The target was a DUF6876 domain-containing protein from Aetokthonos hydrillicola. Its binding site spanned helices, strands and loops, mixing hydrophobic side chains with several acidic ones.

Target sequence: MSGAQEKKLKGMKMKLSDKASNLLLELRNFTGSETLFYIPPFKTFNYTEGVRYLAQEAGAYWLIQLIAGFQKDKRLKAKWEILLDFQLWKLTVNEDKTAVLCCEDGNYNVILSHKIEYTNFPLSEIELFCENQVLLLPTEH

Starting antibody Fv: VH: EVKLVESGEGLVKPGGSLKLSCAASGFTKPPLFMSWVRQTPEKRLDWVAYINKTGKLTYYADTVKGRFTISRDNARNTLYLQMSSLKSEDTAMYYCTRVGFWYTGQYFDVWGTGTTVTVSS VL: DIVMTQSQKFMSTSVGDRVSVTCKASQNVRTHVAWYQQKSGQSPKVVIYSASNRASGVPDRFTGSGSGTDFTLTISNVQSEDLAEYFCHQTRSSPTTFGGGTKLEIK

Co-folded model of the target and the binder:
């Protein structure tokens, strides 16, 4: 039984702030990935072990799906040569549980911004990288 | 142990050129981004340029755009800064850095030892 | 450009004291602030990243706090080796910018 599974199976009911703190601590342990995962129906988009852990623990497979769908967005395609090489994805969650998902280039220039009407994502902000259609945690590069 | 060591220091006249090098050692894989940062004689730190792992993506501070070129040679583990049309305000200690990342921001997690560029008539 | 202001250029303290270095951003940078220590004759070294995370090897007496526009680096139980200049740094918006520095002197 993995450490994450054991924590889950013990049924610890933690306050949201404690859950967010534990998640960040566990995410820093992902410093590379031996396995890549894909999300149907997106045949050329993959994500790392660390992103999979995030999605499992935060209930955030929807975030992976949304980013994967944006890979064909006209705003990304207009600058595809640079954005295929590197994209910075920022999720910011407001106190009212609305959120904004932004894609930036490597120098903080906003490429697109997408409003999310509701999420219970446990972190108020997270950044993810996408390189050659692989979504990864900042610590995994 | 990760180390960055700059070289190429010089005294040049305004309008002159100089190329800086940064030798990297101890990295197990090419850093995702590297940067040049300079420190003026007044101790002010100014970001100069970014370059990504492949060298395809480069970004420059407005004050050096068109005059400086950042590049890297991953086979030699070396970062470069080609400076031209130098001005007196380019006088500084130049550091190469590795860019570190967190889930909520970036920072310069490794700094080189620095190399001095002096531009005076 | 986001201006990072360290209003105190110099601070003097004694071994064992608690000192706080402040930094104010001209716009909201959330938690995208790092702090660097630079000892005389040396290159800068990161001590805090993302407002409150200690870098590897940094003693527990260094703590970072703040979000939005107001940030603080606190050194508890100041030691003689903490004599340095301290710079804040924002990475929320291009161009990434640094504070002007605060030089800490130890008696």
């Amino acid at each position: 039984m993995s450490g994450a599974q054991e924590k889950k199976l013990k049924g610890m009911k933690m306050k949201l702030s404690d859950k967010a703190s534990n998640l960040l601590l566990e995410l820093r342990n992902f410093t590379g990935s031996e396995t890549l995962f894909y999300i149907p129906p997106f045949k050329t988009f993959n994500y790392t072990e660390g992103v999979r852990y995030l999605a499992q623990e935060a209930g955030a497979y929807w975030l992976i799906q949304l980013i994967a769908g944006f890979q064909k967005d006209k705003r990304l395609k207009a600058k595809w040569e640079i954005l295929l090489d590197f994209q910075l994805w920022k999720l910011t969650v407001n106190e009212d549980k609305t959120a904004v998902l932004c894609c930036e280039d490597g120098n903080y220039n906003v490429i697109l911004s997408h409003k999310i009407e509701y999420t219970n994502f446990p972190l108020s902000e997270i950044e993810l990288f996408c390189e050659n259609q692989v979504l990864l945690l900042p610590t995994e590069h | 142990e990760v180390k960055l060591v700059e070289s190429g220091e010089g005294l040049v006249k305004p309008g002159g050129s100089l190329k800086l090098s940064c030798a990297a050692s101890g990295f197990t894989k090419p850093p995702l981004f590297m940067s040049w940062v300079r420190q003026t004689p007044e101790k002010r730190l100014d970001w100069v340029a970014y370059i990504n792992k492949t060298g395809k993506l480069t970004y420059y501070a407005d004050t050096v755009k068109g005059r400086f070129t950042i590049s890297r040679d991953n086979a030699r583990n070396t970062l470069y800064l080609q400076m031209s049309s130098l001005k007196s305000e380019d006088t500084a200690m130049y550091y190469c850095t590795r860019v570190g990342f967190w889930y909520t921001g970036q920072y310069f997690d490794v700094w080189g030892t620095g190399t001095t560029v002096t531009v005076s008539s | 450009d986001i201006v990072m202001t360290q209003s105190q250029k110099f601070m003097s303290t004694s071994v064992g004291d608690r000192v706080s270095v402040t930094c104010k951003a001209s716009q909201n940078v959330r938690t995208h602030v790092a702090w660097y220590q630079q000892k005389s004759g040396q290159s800068p070294k990161v001590v805090i990243y993302s407002a409150s995370n200690r870098a590897s090897g940094v003693p527990d007496r260094f703590t970072g706090s703040g979000s939005g526009t107001d940030f603080t680096l606190t050194i508890s139980n100041v030691q003689s080796e903490d004599l340095a200049e301290y710079f804040c740094h924002q990475t929320r918006s291009s161009p990434t910018t640094f504070g002007g520095g605060t030089k800490l002197e130890i008696k």

Numbering is sequential along each chain, and residues without a heavy-chain or light-chain label belong to the target. All structures and binding outcomes were predicted computationally, and none was measured. Each design was compared with the template, the best design up to that point.

The first design changed N to L at heavy-chain position 52, in CDR-H2, where asparagine hydrogen-bonded to D85. It ranked about the same and was not kept. Leucine lay against F86 instead, perhaps an even trade of polar for hydrophobic contact.

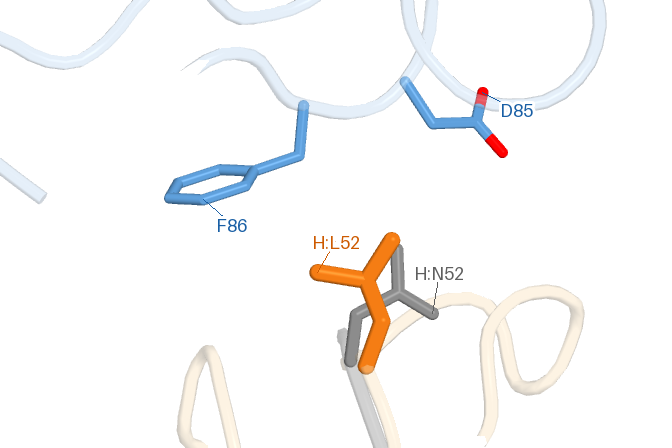
Heavy-chain N to L at position 52 near D85 and F86, with the old side chain gray, the new one orange and target residues blue. Throughout, dashed lines are the polar contacts of just the one model drawn; some don't hold up in repeat predictions, and the text doesn't count them.

In CDR-L1, R to D at light-chain position 30 replaced a salt-bridge partner of E125. This was predicted to weaken binding and was dropped. Aspartate put negative charge beside E125, suggesting repulsion, and light-chain R92 also lost its bridge to that glutamate.

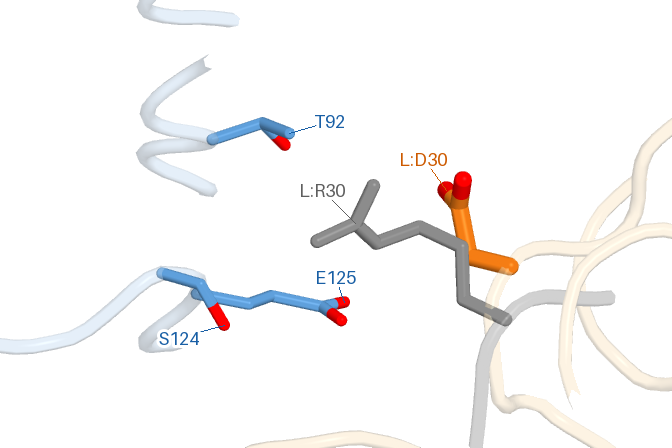
Light-chain R to D at position 30, with T92, S124 and E125.

Next came Y to L at heavy-chain position 103, in CDR-H3. Tyrosine touched L27, I126, L137, P138 and T139, and hydrogen-bonded to T139 and the backbones of L27 and E127. The design ranked better and became the template. Leucine kept the E127 backbone bond and rested on L27 and T139. A smaller aliphatic group may have suited this largely hydrophobic patch, though contacts also shifted elsewhere, with heavy-chain K53 switching from E131 to D85.

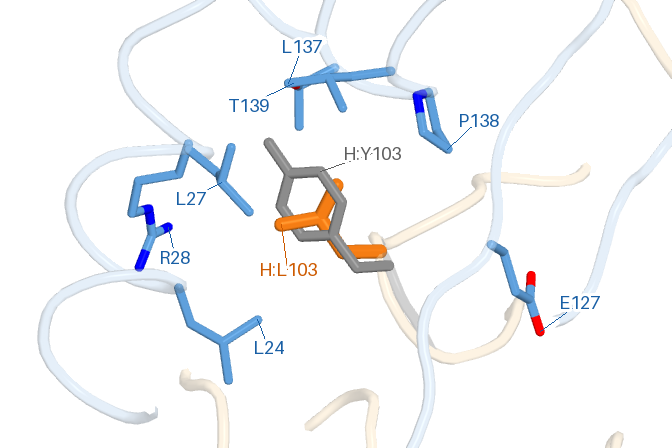
Heavy-chain Y to L at position 103, among L24, L27, R28, E127, L137, P138 and T139.

One design combined heavy-chain Y to L at position 50, L to F at 57 and T to H at 104. The original residues touched, respectively, N107 and Y108; I82, D105 and N107; and E125. Inferior by the score, it was set aside. Leucine lost Y108, phenylalanine left the loop for E81 while retaining I82, and histidine stayed on E125. Reduced loop coverage may have mattered, but no single substitution could be blamed.

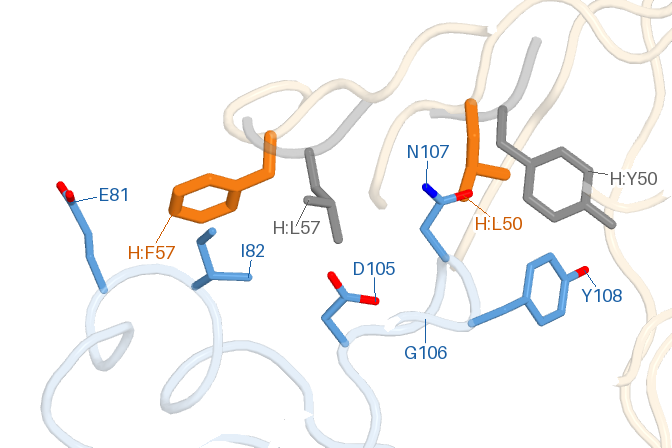
Heavy-chain L to F at position 57 and Y to L at 50, with E81, I82 and D105 to Y108.

Heavy-chain G to L at position 105 was paired with light-chain R to L at 30 and Y to H at 49. The glycine backbone hydrogen-bonded to E127, arginine engaged T92, S124 and E125, and tyrosine grazed R28. The predicted loss was large, and the template stood. No reliable binding arrangement emerged; crowding at the glycine and removal of the E125 salt bridge were both plausible causes.

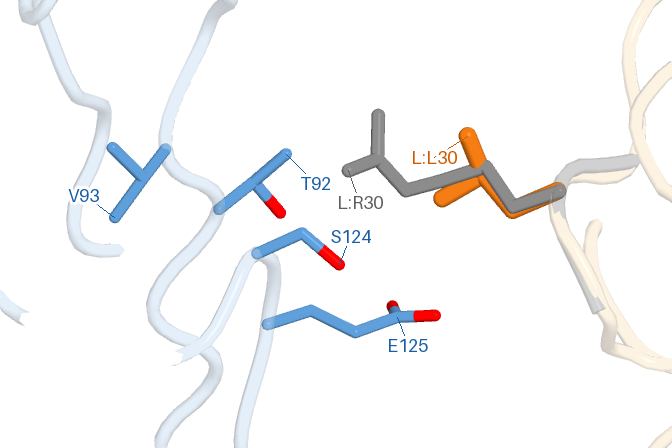
Light-chain R to L at position 30, superimposed on the template's pose, with T92, V93, S124 and E125.

G to R at heavy-chain position 105 then altered that E127-bonded glycine alone. It ranked far worse and was discarded. Again the antibody could not be placed with confidence. Despite the nearby glutamates, there was probably little room for a side chain, or the loop needed glycine's backbone freedom.

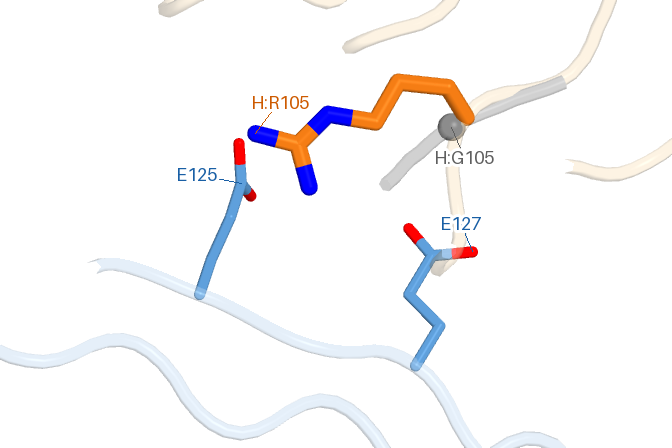
Heavy-chain G to R at position 105, superimposed on the template's pose, with E125 and E127.

In CDR-H1, L to M at heavy-chain position 32 changed a residue nestled against F86, F129 and H141. The substitution was predicted to impair binding, so leucine stayed. Methionine retained those neighbors and added E131, so its contacts did not explain the loss.

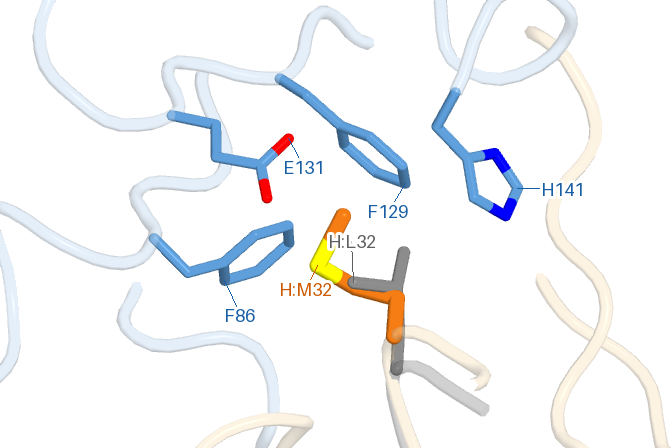
Heavy-chain L to M at position 32, with F86, F129, E131 and H141.

With T to N at heavy-chain position 54, the outgoing threonine only brushed D85. The ranking hardly moved, and the template was retained. Asparagine was equally peripheral, suggesting that this position contributed little.

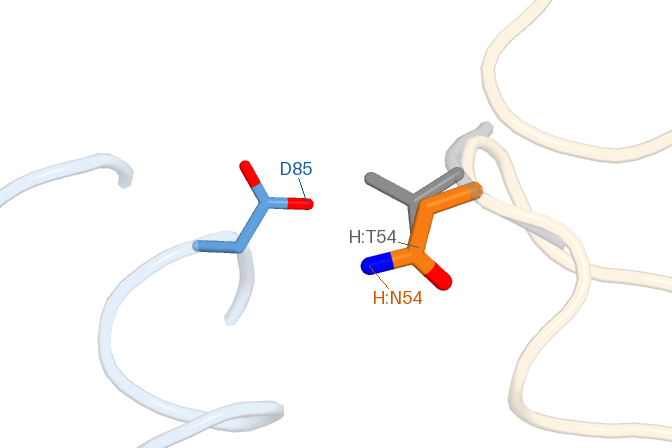
Heavy-chain T to N at position 54, beside D85.

Q to R at heavy-chain position 106 replaced a CDR-H3 glutamine that lay against Y108 and hydrogen-bonded to it. This was predicted to strengthen binding and was carried forward. Arginine preserved both interactions and added a hydrogen bond to the G106 backbone, so its longer reach probably helped secure the target loop.

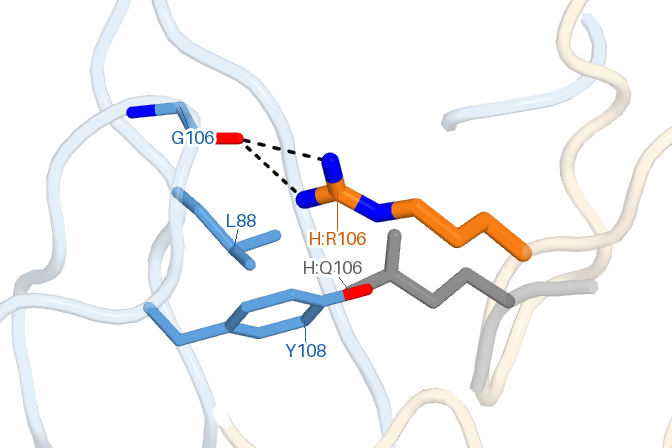
Heavy-chain Q to R at position 106, with L88, G106 and Y108.

Another design brought together heavy-chain K to E at position 29, L to Y at 57 and G to S at 105. Lysine touched H141 and bonded to its backbone, leucine contacted I82 and D85, and glycine bonded to E127. The combination was far inferior by the score and was abandoned. Glutamate found no stable partner, tyrosine kept only I82, and serine scarcely reached E127. Losing glycine was a likely contributor, given the earlier result with arginine there.

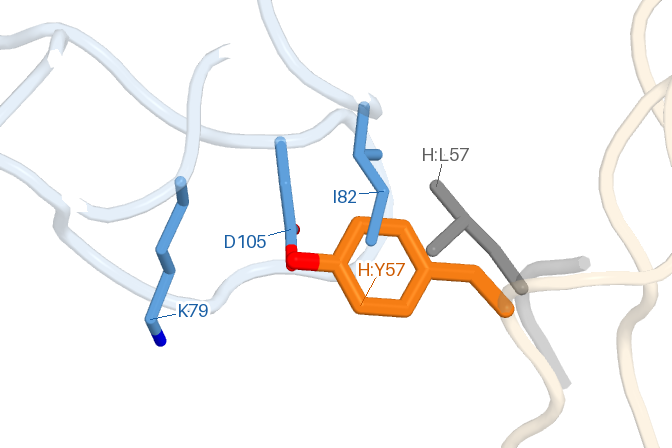
Heavy-chain L to Y at position 57, with the template superimposed on the new pose, near K79, I82 and D105.

Heavy-chain K to E at position 29 returned alongside heavy-chain W to D at 102 and light-chain S to A at 94. Lysine held H141, tryptophan leaned on R28 and T139, and serine touched Y108 and hydrogen-bonded to N107. A predicted gain made this the template. Aspartate formed a salt bridge with R28, alanine retained Y108, and glutamate again lacked a lasting contact. Elsewhere, heavy-chain K56 paired with E81. The R28 charge pairing offered an attractive explanation, although its effect was never isolated.

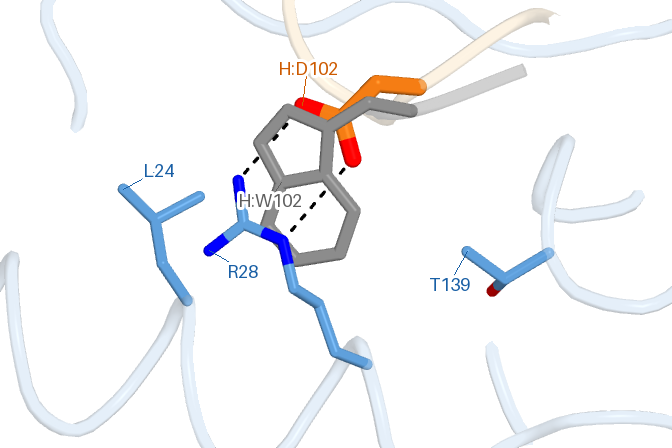
Heavy-chain W to D at position 102, with L24, R28 and T139.

Y to Q at heavy-chain position 50 removed a ring resting on Y108. Predicted binding was essentially unchanged, and tyrosine was kept. Glutamine hydrogen-bonded to N107 and the G106 backbone, apparently compensating for the lost packing.

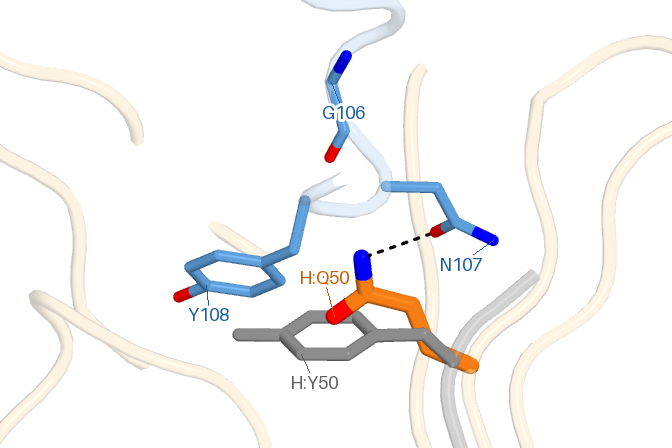
Heavy-chain Y to Q at position 50, with G106, N107 and Y108.

In CDR-L3, T to Y at light-chain position 96 enlarged another residue touching Y108. It was predicted to weaken binding sharply and was not adopted. Tyrosine kept the contact and even added a hydrogen bond to Y108. Its bulk may have disturbed the fit, but the contacts gave no clear cause.

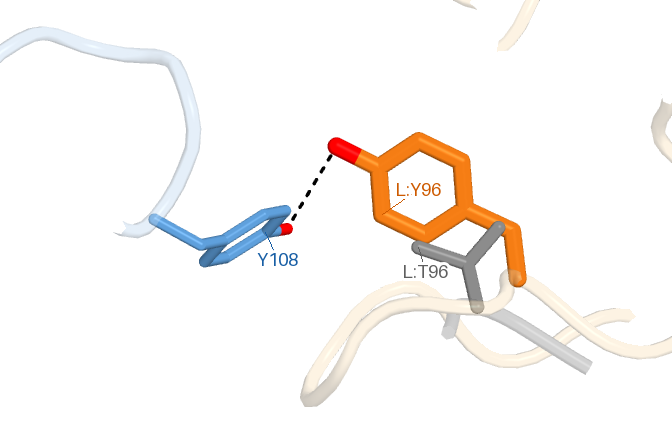
Light-chain T to Y at position 96, beside Y108.

Heavy-chain L to F at position 32, F to R at 33 and L to W at 57 were tried together. The original residues covered, respectively, F86, F129 and H141; F86, G106 and N107; and I82, D105 and N107. This design ranked much worse and was dropped. Phenylalanine made no persistent contact, arginine touched F129 and paired with E131, and tryptophan lay on I82 and bonded to D85. The new polar interactions probably could not offset lost packing on F86 and the loop, though individual effects were inseparable.

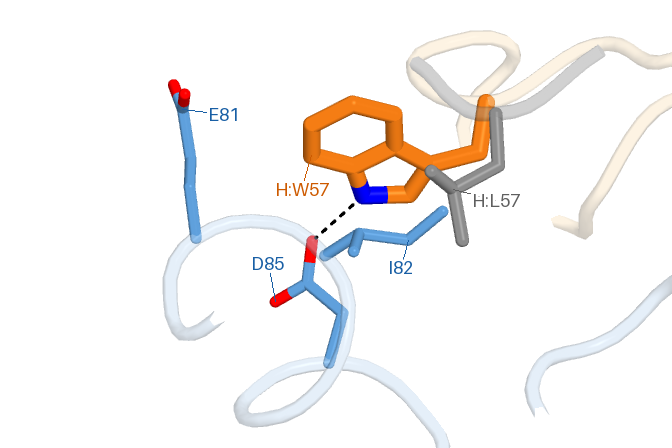
Heavy-chain L to W at position 57, with the template superimposed on the new pose, near E81, I82 and D85.

The best design therefore carried heavy-chain E29, D102, L103 and R106, plus light-chain A94. It ranked far better than the start, with a confidently predicted interface.

Final sequence: VH: EVKLVESGEGLVKPGGSLKLSCAASGFTEPPLFMSWVRQTPEKRLDWVAYINKTGKLTYYADTVKGRFTISRDNARNTLYLQMSSLKSEDTAMYYCTRVGFDLTGRYFDVWGTGTTVTVSS VL: DIVMTQSQKFMSTSVGDRVSVTCKASQNVRTHVAWYQQKSGQSPKVVIYSASNRASGVPDRFTGSGSGTDFTLTISNVQSEDLAEYFCHQTRSAPTTFGGGTKLEIK

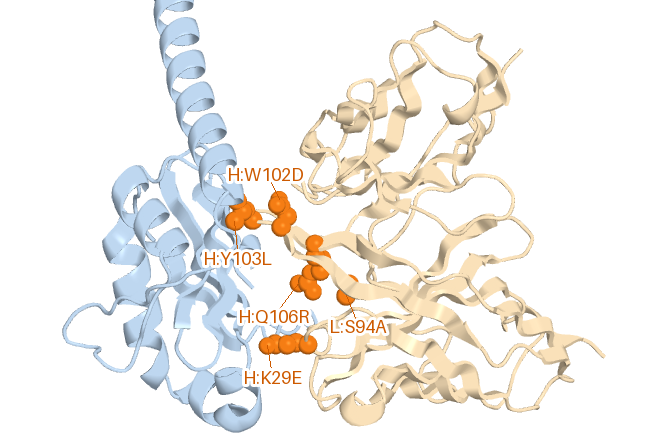
The final complex, with the target pale blue, the binder pale orange and side chains differing from the start as orange spheres.

For this target, the predictions favored hydrophobic packing flanked by matched charges. Heavy-chain L103 suited the patch around L24, L27 and L137, while heavy-chain L32, F33 and F101 covered F86 and F129, and heavy-chain L57 covered I82. The loop bearing Y108 favored heavy-chain R106, which in the final model also paired with E104, with small residues at light-chain positions 94 and 96. E125 favored a positive partner at light-chain position 30, and R28 appeared to welcome an acid at heavy-chain position 102.

The predictions argued against replacing heavy-chain G105 or L32, putting an acid beside E125, or placing a bulky ring at light-chain position 96. Aromatics at heavy-chain position 57 appeared only in lower-ranking combinations, so that warning was less certain. Heavy-chain positions 50, 52 and 54 each tolerated a single substitution without predicted gain.